# Nanobody design against a type II toxin-antitoxin system RelE/ParE family toxin

Target sequence: MKREIIAYKGYFKEFFENLDAGTQDKILYVLMLLQTQDRIPLKFMRLIEEGLYELRIEYQSNIYRIFFCFDEGRIVILFNGFQKKTEKTPKKEIDKAKILRKEYYGSKNK

Starting nanobody, numbered sequentially along the chain: AVQLQASGGGFVQPGGSLRLSCAASGFTSGIYLTGWFRQAPGKEREFVSAISHPTGSTYYADSVKGRFTISRDNSKNTVYLQMNSLRAEDTATYYCARRELIFSDDDYAVRITNVWGQGTQVTVSS

Here is the predicted structure of the unmutated complex.
């Protein structure tokens, strides 16, 4: 096992639980690759900015994104996710992920 | 707790076929993957194929697409890997695995469970 995967608070859980079973198992598959493989296909993962990544999930023409970062010691921290219906709201969700990442690292320093 | 038993390995000539079985003891409700990893001597364990529950979606490593087919029989709680057009590079110990995403009781932490079966040897040689 290459990495440990954790979620920061309930953001990922709330997103995940509202998805259909097919999308859920596709997400589990991509998370399994992230957990076990040194590299995953670029179609599943993209760098947003230094220290912030998105998982890219497609299922039956529906598009989903999940933001995450790495922490030292091979830890993946999942943040918010959303369904991409148009190009309109990526900035709002990216800004949320930046805030959550800052909160996560801030809580470690206290 | 779920236990996995892999079987069906053996010796086969190049171009031949084998069918692996992964029998699970116990049932898991919810979303999980059952699949196969393989490990050749001196190499790390690599992903081969997986099938999801309940939807039955299938996933394959690029190296086996078109040659291997994963399937399931829910009445027997068993997953199969049909391996056709076998090549020398398919020689490995094959491991059945099951993965389930669970949330912990506190802080909504996510865990992906990792249950391994015993390996079954596949040897492809002239």
């Amino acid at each position: 096992m290459k990495r440990e995967i954790i979620a920061y608070k309930g953001y990922f859980k709330e997103f995940f639980e509202n998805l259909d079973a097919g999308t859920q198992d596709k997400i589990l598959y991509v998370l399994m690759l992230l957990q076990t493989q040194d590299r995953i296909p670029l179609k599943f993962m993209r760098l947003i900015e230094e220290g912030l990544y998105e998982l890219r999930i497609e299922y039956q023409s529906n598009i989903y994104r999940i933001f995450f970062c790495f922490d030292e010691g091979r830890i993946v921290i999942l943040f918010n996710g959303f369904q991409k219906k148009t190009e309109k709201t990526p900035k709002k969700e990216i800004d949320k992920a930046k805030i959550l990442r800052k909160e996560y690292y801030g809580s470690k320093n206290k | 707790a779920v236990q996995l038993q892999a079987s069906g390995g053996g010796f086969v000539q190049p171009g031949g076929s084998l069918r692996l079985s992964c029998a699970a003891s116990g049932f898991t409700s919810g979303i999980y993957l059952t699949g196969w990893f393989r490990q050749a001597p001196g190499k790390e364990r690599e992903f081969v194929s997986a099938i999801s529950h309940p939807t039955g979606s299938t996933y394959y490593a690029d190296s086996v697409k078109g040659r291997f087919t994963i399937s399931r029989d829910n009445s027997k709680n068993t997953v199969y890997l049909q391996m056709n057009s076998l090549r020398a590079e398919d020689t490995a110990t094959y491991y059945c695995a099951r993965r389930e995403l669970i949330f912990s009781d506190d802080d909504y932490a996510v865990r992906i469970t990792n249950v391994w079966g015993q390996g079954t040897q596949v040897t492809v040689s002239s």

All structures and outcomes described here were predicted by a structural model and, though plausible, remain unverified by experiment.

## CDR3 and the target surface around Phe12

The first variant, F103A, made predicted binding much weaker than in the starting design, which remained the baseline. In the binder's CDR3 loop, Phe103 had rested against target Phe12, Lys13 and Phe16, whereas alanine only grazed Lys13. The ring probably provided nonpolar coverage that a methyl group could not replace.

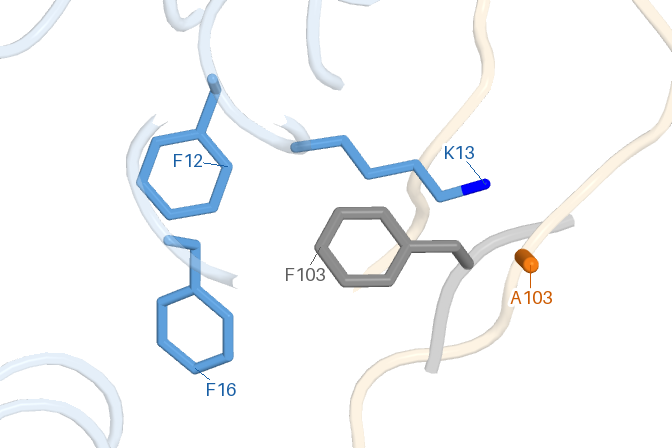
F103A beside target Phe12, Lys13 and Phe16, with the old side chain in gray, the new one in orange and target residues in blue. Dashes in these pictures mark polar contacts in a single prediction; the text counts only contacts that most of the models share.

With S52R+V110I, the modelled interface deteriorated sharply. Binder Ser52 in CDR2 had hydrogen-bonded to target Asp25, and Val110 in CDR3 had touched target Ala7 and Phe12. The variant could not be placed reliably, so crowding by either larger side chain was only a possible explanation.

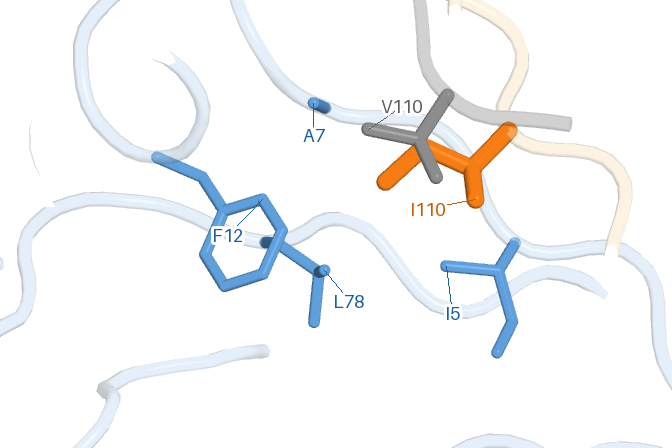
V110I with target Ile5, Ala7, Phe12 and Leu78.

## CDR1, CDR2 and the target helix carrying Asp25

I31Y+T55G underperformed the baseline in silico. In CDR1, Ile31 had contacted target Ala21, Gln24 and Asp25; tyrosine met Phe16 and Gln24. In CDR2, glycine gave up threonine's contact with target Ala21 and its side-chain hydrogen bond to Asp25, although the loop's backbone now bonded to that aspartate. A more flexible loop may have been costly, but neither mutation was isolated.

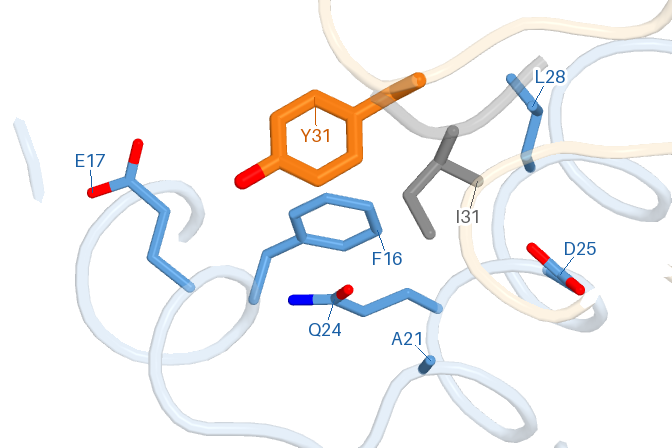
I31Y among target residues including Phe16, Ala21, Gln24 and Asp25.

S52D+Y59W was computed to be highly unfavorable, and no dependable binding geometry emerged. Both original CDR2 residues had hydrogen-bonded to target Asp25, with Tyr59 also lying along target Lys26 and Tyr29. Repulsion between aspartates or the bulk of tryptophan could have disrupted this arrangement.

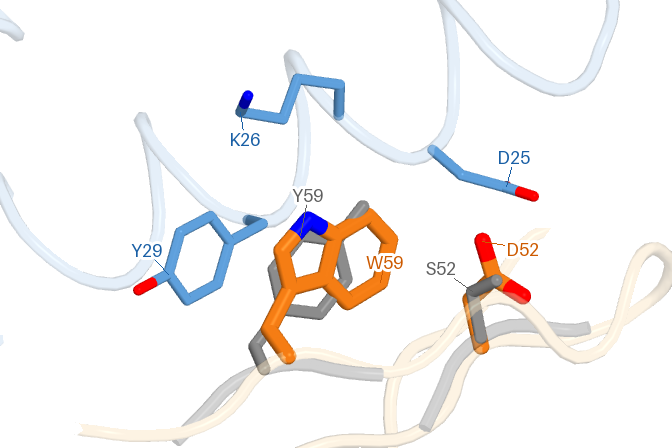
S52D+Y59W near target Asp25, Lys26 and Tyr29.

The modelled interface improved with L33I, which became the baseline. This CDR1 residue kept its contacts with target Leu28 and Tyr29 and added Met32. Nearby, binder Ile31 traded target Ala21 and Asp25 for Phe16, and binder Thr55 gained a backbone hydrogen bond to Asp25. Since leucine and isoleucine are isomers, the benefit probably came from branching that better fitted this hydrophobic helix face.

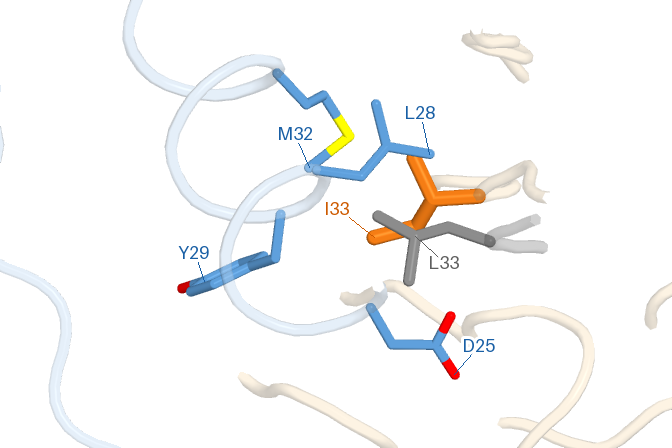
L33I against target Asp25, Leu28, Tyr29 and Met32.

## Binder position 31 and the CDR3 strand pairing

I31Y+I112F left predicted binding about the same and was not kept. Binder Tyr31 added target Leu28 to the existing Phe16 and Gln24 contacts. In CDR3, Phe112 preserved isoleucine's backbone hydrogen bonds to target Ile5 and Gln35 and also reached Met32. Both rings were accommodated, but the extra contact brought no evident advantage.

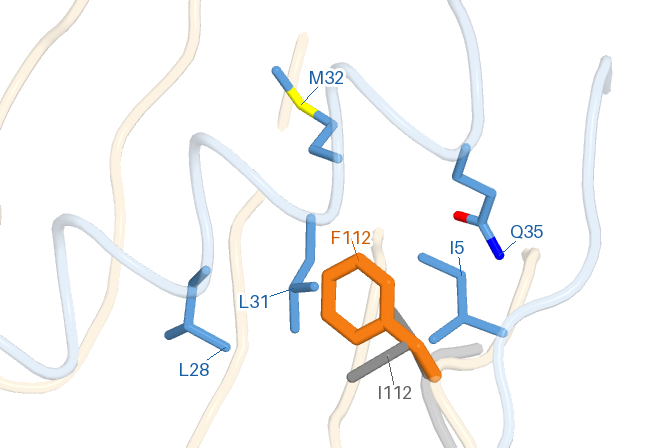
I112F with target Ile5, Leu28, Leu31, Met32 and Gln35.

V110A was computed to be roughly neutral, so the baseline stood. Alanine lost valine's packing against target Ala7 and Phe12 but retained the main-chain hydrogen bond to Ala7. Pairing with the target strand seemed to matter more here than the side chain did.

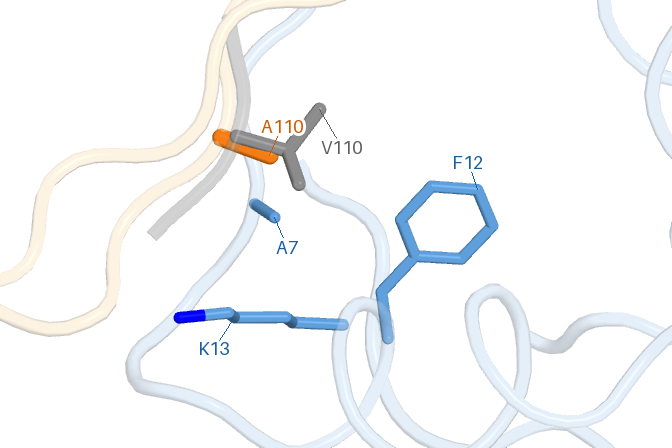
V110A next to target Ala7, Phe12 and Lys13.

I31T made little difference in silico and was set aside. Isoleucine had leaned on target Phe16 and Gln24, while the smaller, more polar threonine only brushed Gln24, Asp25 and Leu28. This suggested that binder Ile31 had contributed little.

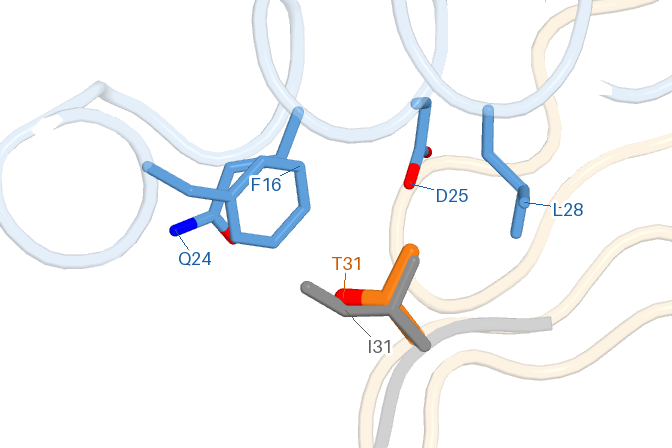
I31T near target Phe16, Gln24, Asp25 and Leu28.

I31Y+V110A outperformed the baseline in silico, and both mutations were carried forward with L33I. Tyr31 touched target Phe16 and Gln24, as isoleucine had, and Ala110 kept its backbone bond to target Ala7. Elsewhere, binder Ser57 gained a hydrogen bond to target Asp25, and binder Ala50 met target Met32. V110A alone had been neutral, which pointed to tyrosine or to the combination. However, the same new contacts had appeared in the neutral I31Y+I112F variant, so they did not fully explain the gain.

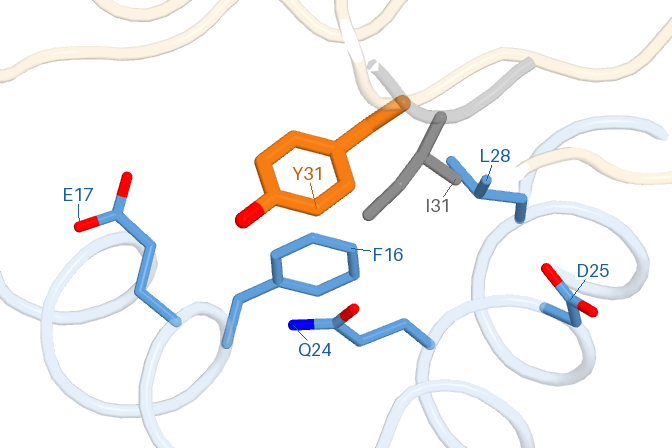
I31Y beside target Phe16, Glu17, Gln24, Asp25 and Leu28.

Predicted binding was far weaker with I112F+N114L. Phe112 reached target Phe12 and Leu78 but lacked isoleucine's backbone hydrogen bonds to Ile5 and Gln35. Further along CDR3, Leu114 kept asparagine's contact with target Met1 and added Gln35. The loop appeared to have shifted, at the expense of its backbone anchoring.

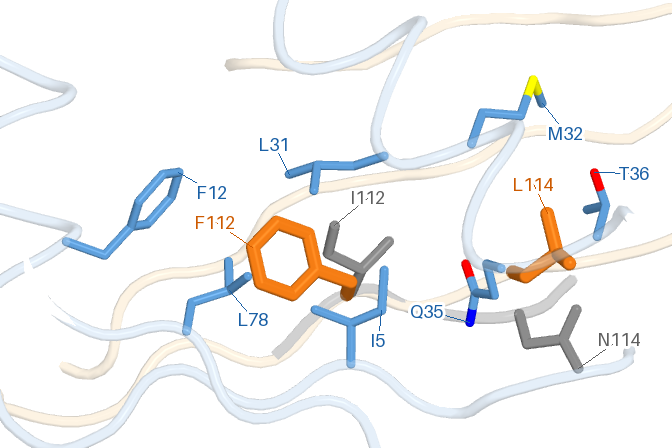
I112F+N114L among target residues including Ile5, Phe12, Leu31, Gln35 and Leu78.

## Binder aromatics along the target helices

Y32L+F103H greatly underperformed in silico and yielded no trustworthy complex. In CDR1, Tyr32 had only skimmed target Leu28, whereas binder Phe103 had covered target Phe12, Lys13, Phe16 and Glu17. A polar histidine on that patch was the likelier cause, although Tyr32 might have supported the binder's own structure.

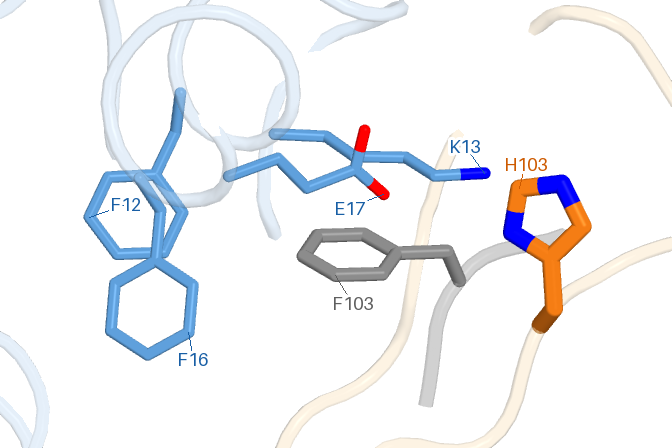
F103H with target Phe12, Lys13, Phe16 and Glu17.

The modelled interaction got much weaker with Y59S+A109V, leaving the binder's placement uncertain. Tyr59 had lain against target Lys26 and Tyr29, while Ala109 in CDR3 had scarcely reached target Ala7 and Lys9. Loss of the ring was a plausible cause, but its effect could not be separated from that of valine.

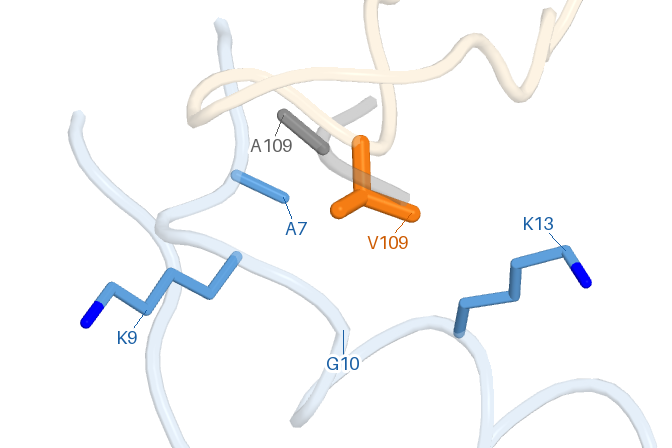
A109V near target Ala7, Lys9, Gly10 and Lys13.

Y31E+Y108F was computed to be unfavorable. Glu31 lost tyrosine's contact with target Phe16 and brought a negative charge close to target Asp25. In CDR3, Phe108 left target Lys13 for target Ile6 and Tyr104. Charge repulsion and the relocated ring may both have contributed.

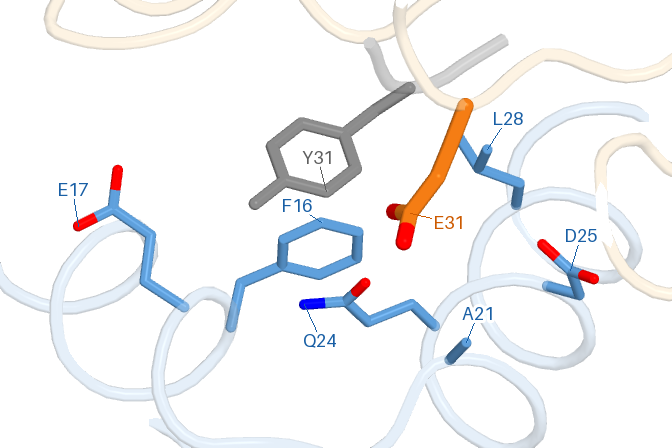
Y31E among target residues including Phe16, Gln24 and Asp25.

With Y59T alone, the modelled interface deteriorated severely. Threonine still touched target Tyr29 but no longer reached Lys26. The long, flat tyrosine side chain probably covered this stretch of helix in a way that a short one could not, consistent with the earlier variant containing Y59S.

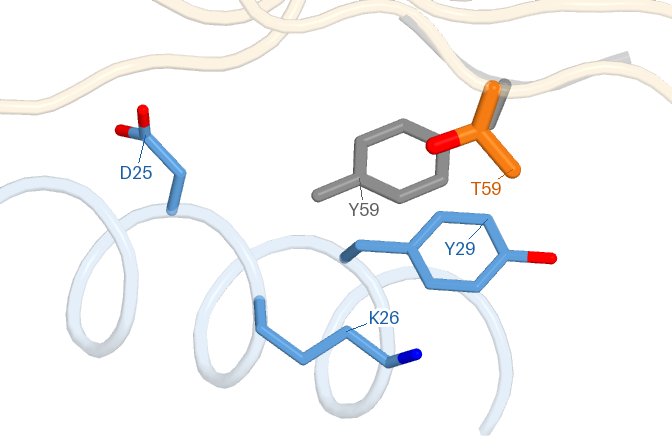
Y59T beside target Asp25, Lys26 and Tyr29.

S52D+F103Y weakened predicted binding. Asp52 replaced serine's hydrogen bond to the backbone of target Asp25 with a nearby like charge, and binder Ser57 lost its own bond to that residue. Tyr103 hydrogen-bonded to target Glu17 but withdrew from Phe12 and Phe16. Either the disturbed polar network or the lost aromatic packing could have been responsible.

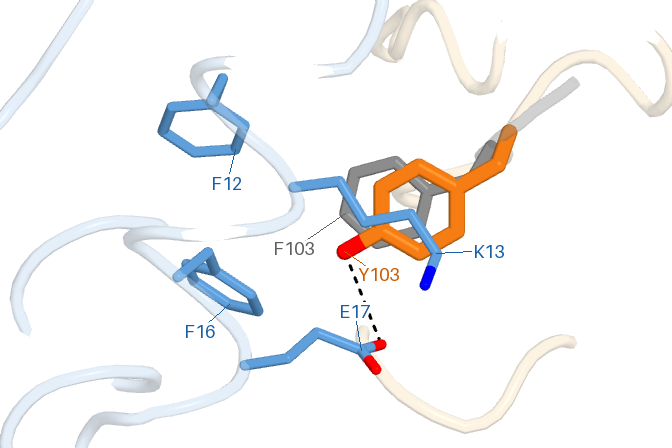
F103Y against target Phe12, Lys13, Phe16 and Glu17.

## CDR3 along the target's N-terminal strand and loop

For Y31H+Y108T, the modelled interaction got weaker. His31 formed hydrogen bonds to target Gln24 and Asp25 but left Phe16, while Thr108 lost target Lys13 and made only glancing contact with Ala7 and Lys9. The bond from binder Ser57 to target Asp25 also disappeared. The new polar contacts apparently did not make up for these losses.

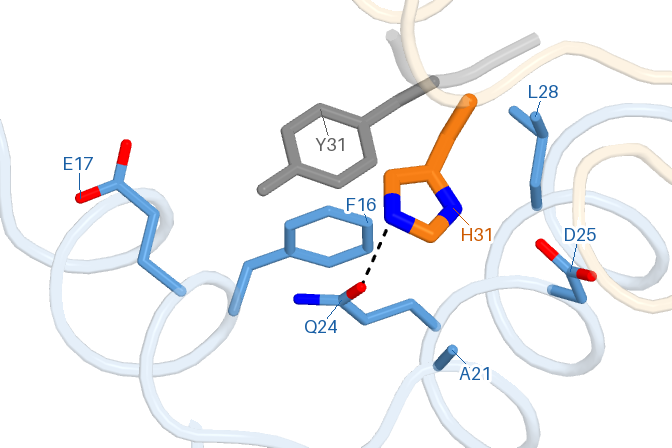
Y31H with target residues including Phe16, Ala21, Gln24 and Asp25.

Y108W+I112P was strongly unfavorable in the model. Trp108 moved from target Lys13 to Ala7, Phe12 and Leu78, with its backbone bonding to Ala7. Pro112 touched only target Met1, having lost the bonds to Ile5 and Gln35. Proline has no backbone NH to donate, so it may have broken the strand pairing, although tryptophan could also have displaced the loop.

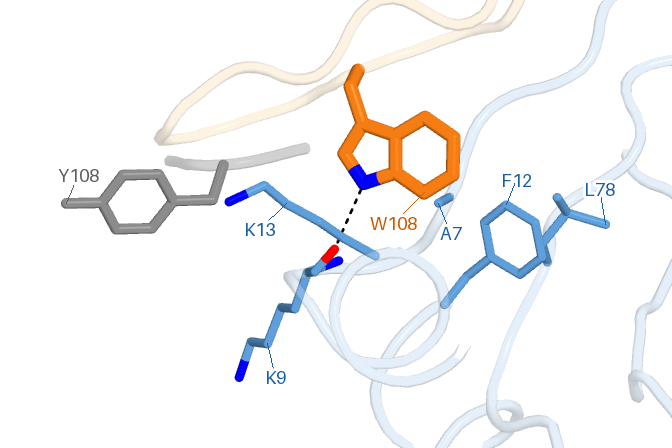
Y108W, with the old binder overlaid on the new pose, near target Ala7, Lys9, Phe12, Lys13 and Leu78.

I112F by itself left the modelled interaction essentially unchanged and was not adopted. Phenylalanine kept the backbone bonds to target Ile5 and Gln35 and added contacts with Leu28 and Met32. The large loss with I112F+N114L therefore probably arose from N114L or from the two mutations together.

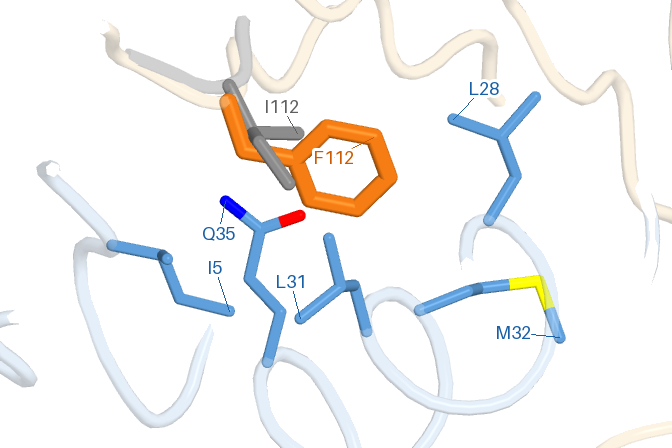
I112F beside target Ile5, Leu28, Leu31, Met32 and Gln35.

## The whole interface

The best design carried I31Y+L33I+V110A. Its predicted binding was far stronger than that of the starting nanobody, and its interface was modelled with confidence.

Final sequence: AVQLQASGGGFVQPGGSLRLSCAASGFTSGYYITGWFRQAPGKEREFVSAISHPTGSTYYADSVKGRFTISRDNSKNTVYLQMNSLRAEDTATYYCARRELIFSDDDYAARITNVWGQGTQVTVSS

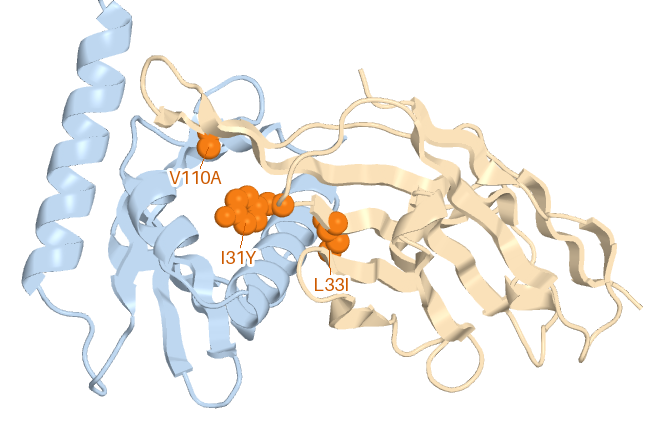
The final complex, with the target in pale blue, the binder in pale orange and the side chains of I31Y+L33I+V110A as orange spheres.

The predictions favored a binder that covered the target's helices with aromatic and aliphatic side chains. Single mutations gave the clearest support to Phe103 over target Phe12 and Phe16, Tyr59 along target Lys26 and Tyr29, and Ile33 against target Leu28, Tyr29 and Met32. Binder Tyr31 was favored together with Ala110. Framework Phe37 and Phe47 also contacted target Met32 but were never varied.

Polar anchoring came from binder Ser52, Thr55 and Ser57, whose small, neutral side chains surrounded target Asp25, and from backbone pairing of binder positions 110 and 112 with target Ala7 and Ile5. That pairing tolerated valine or alanine at 110 and isoleucine or phenylalanine at 112. The predictions argued against short side chains at binder positions 59 and 103. Less directly, from paired mutations, they also disfavored acidic residues near target Asp25 and, in the binder, arginine at 52, polar rings at 103, replacement of Tyr108, proline at 112 and leucine at 114.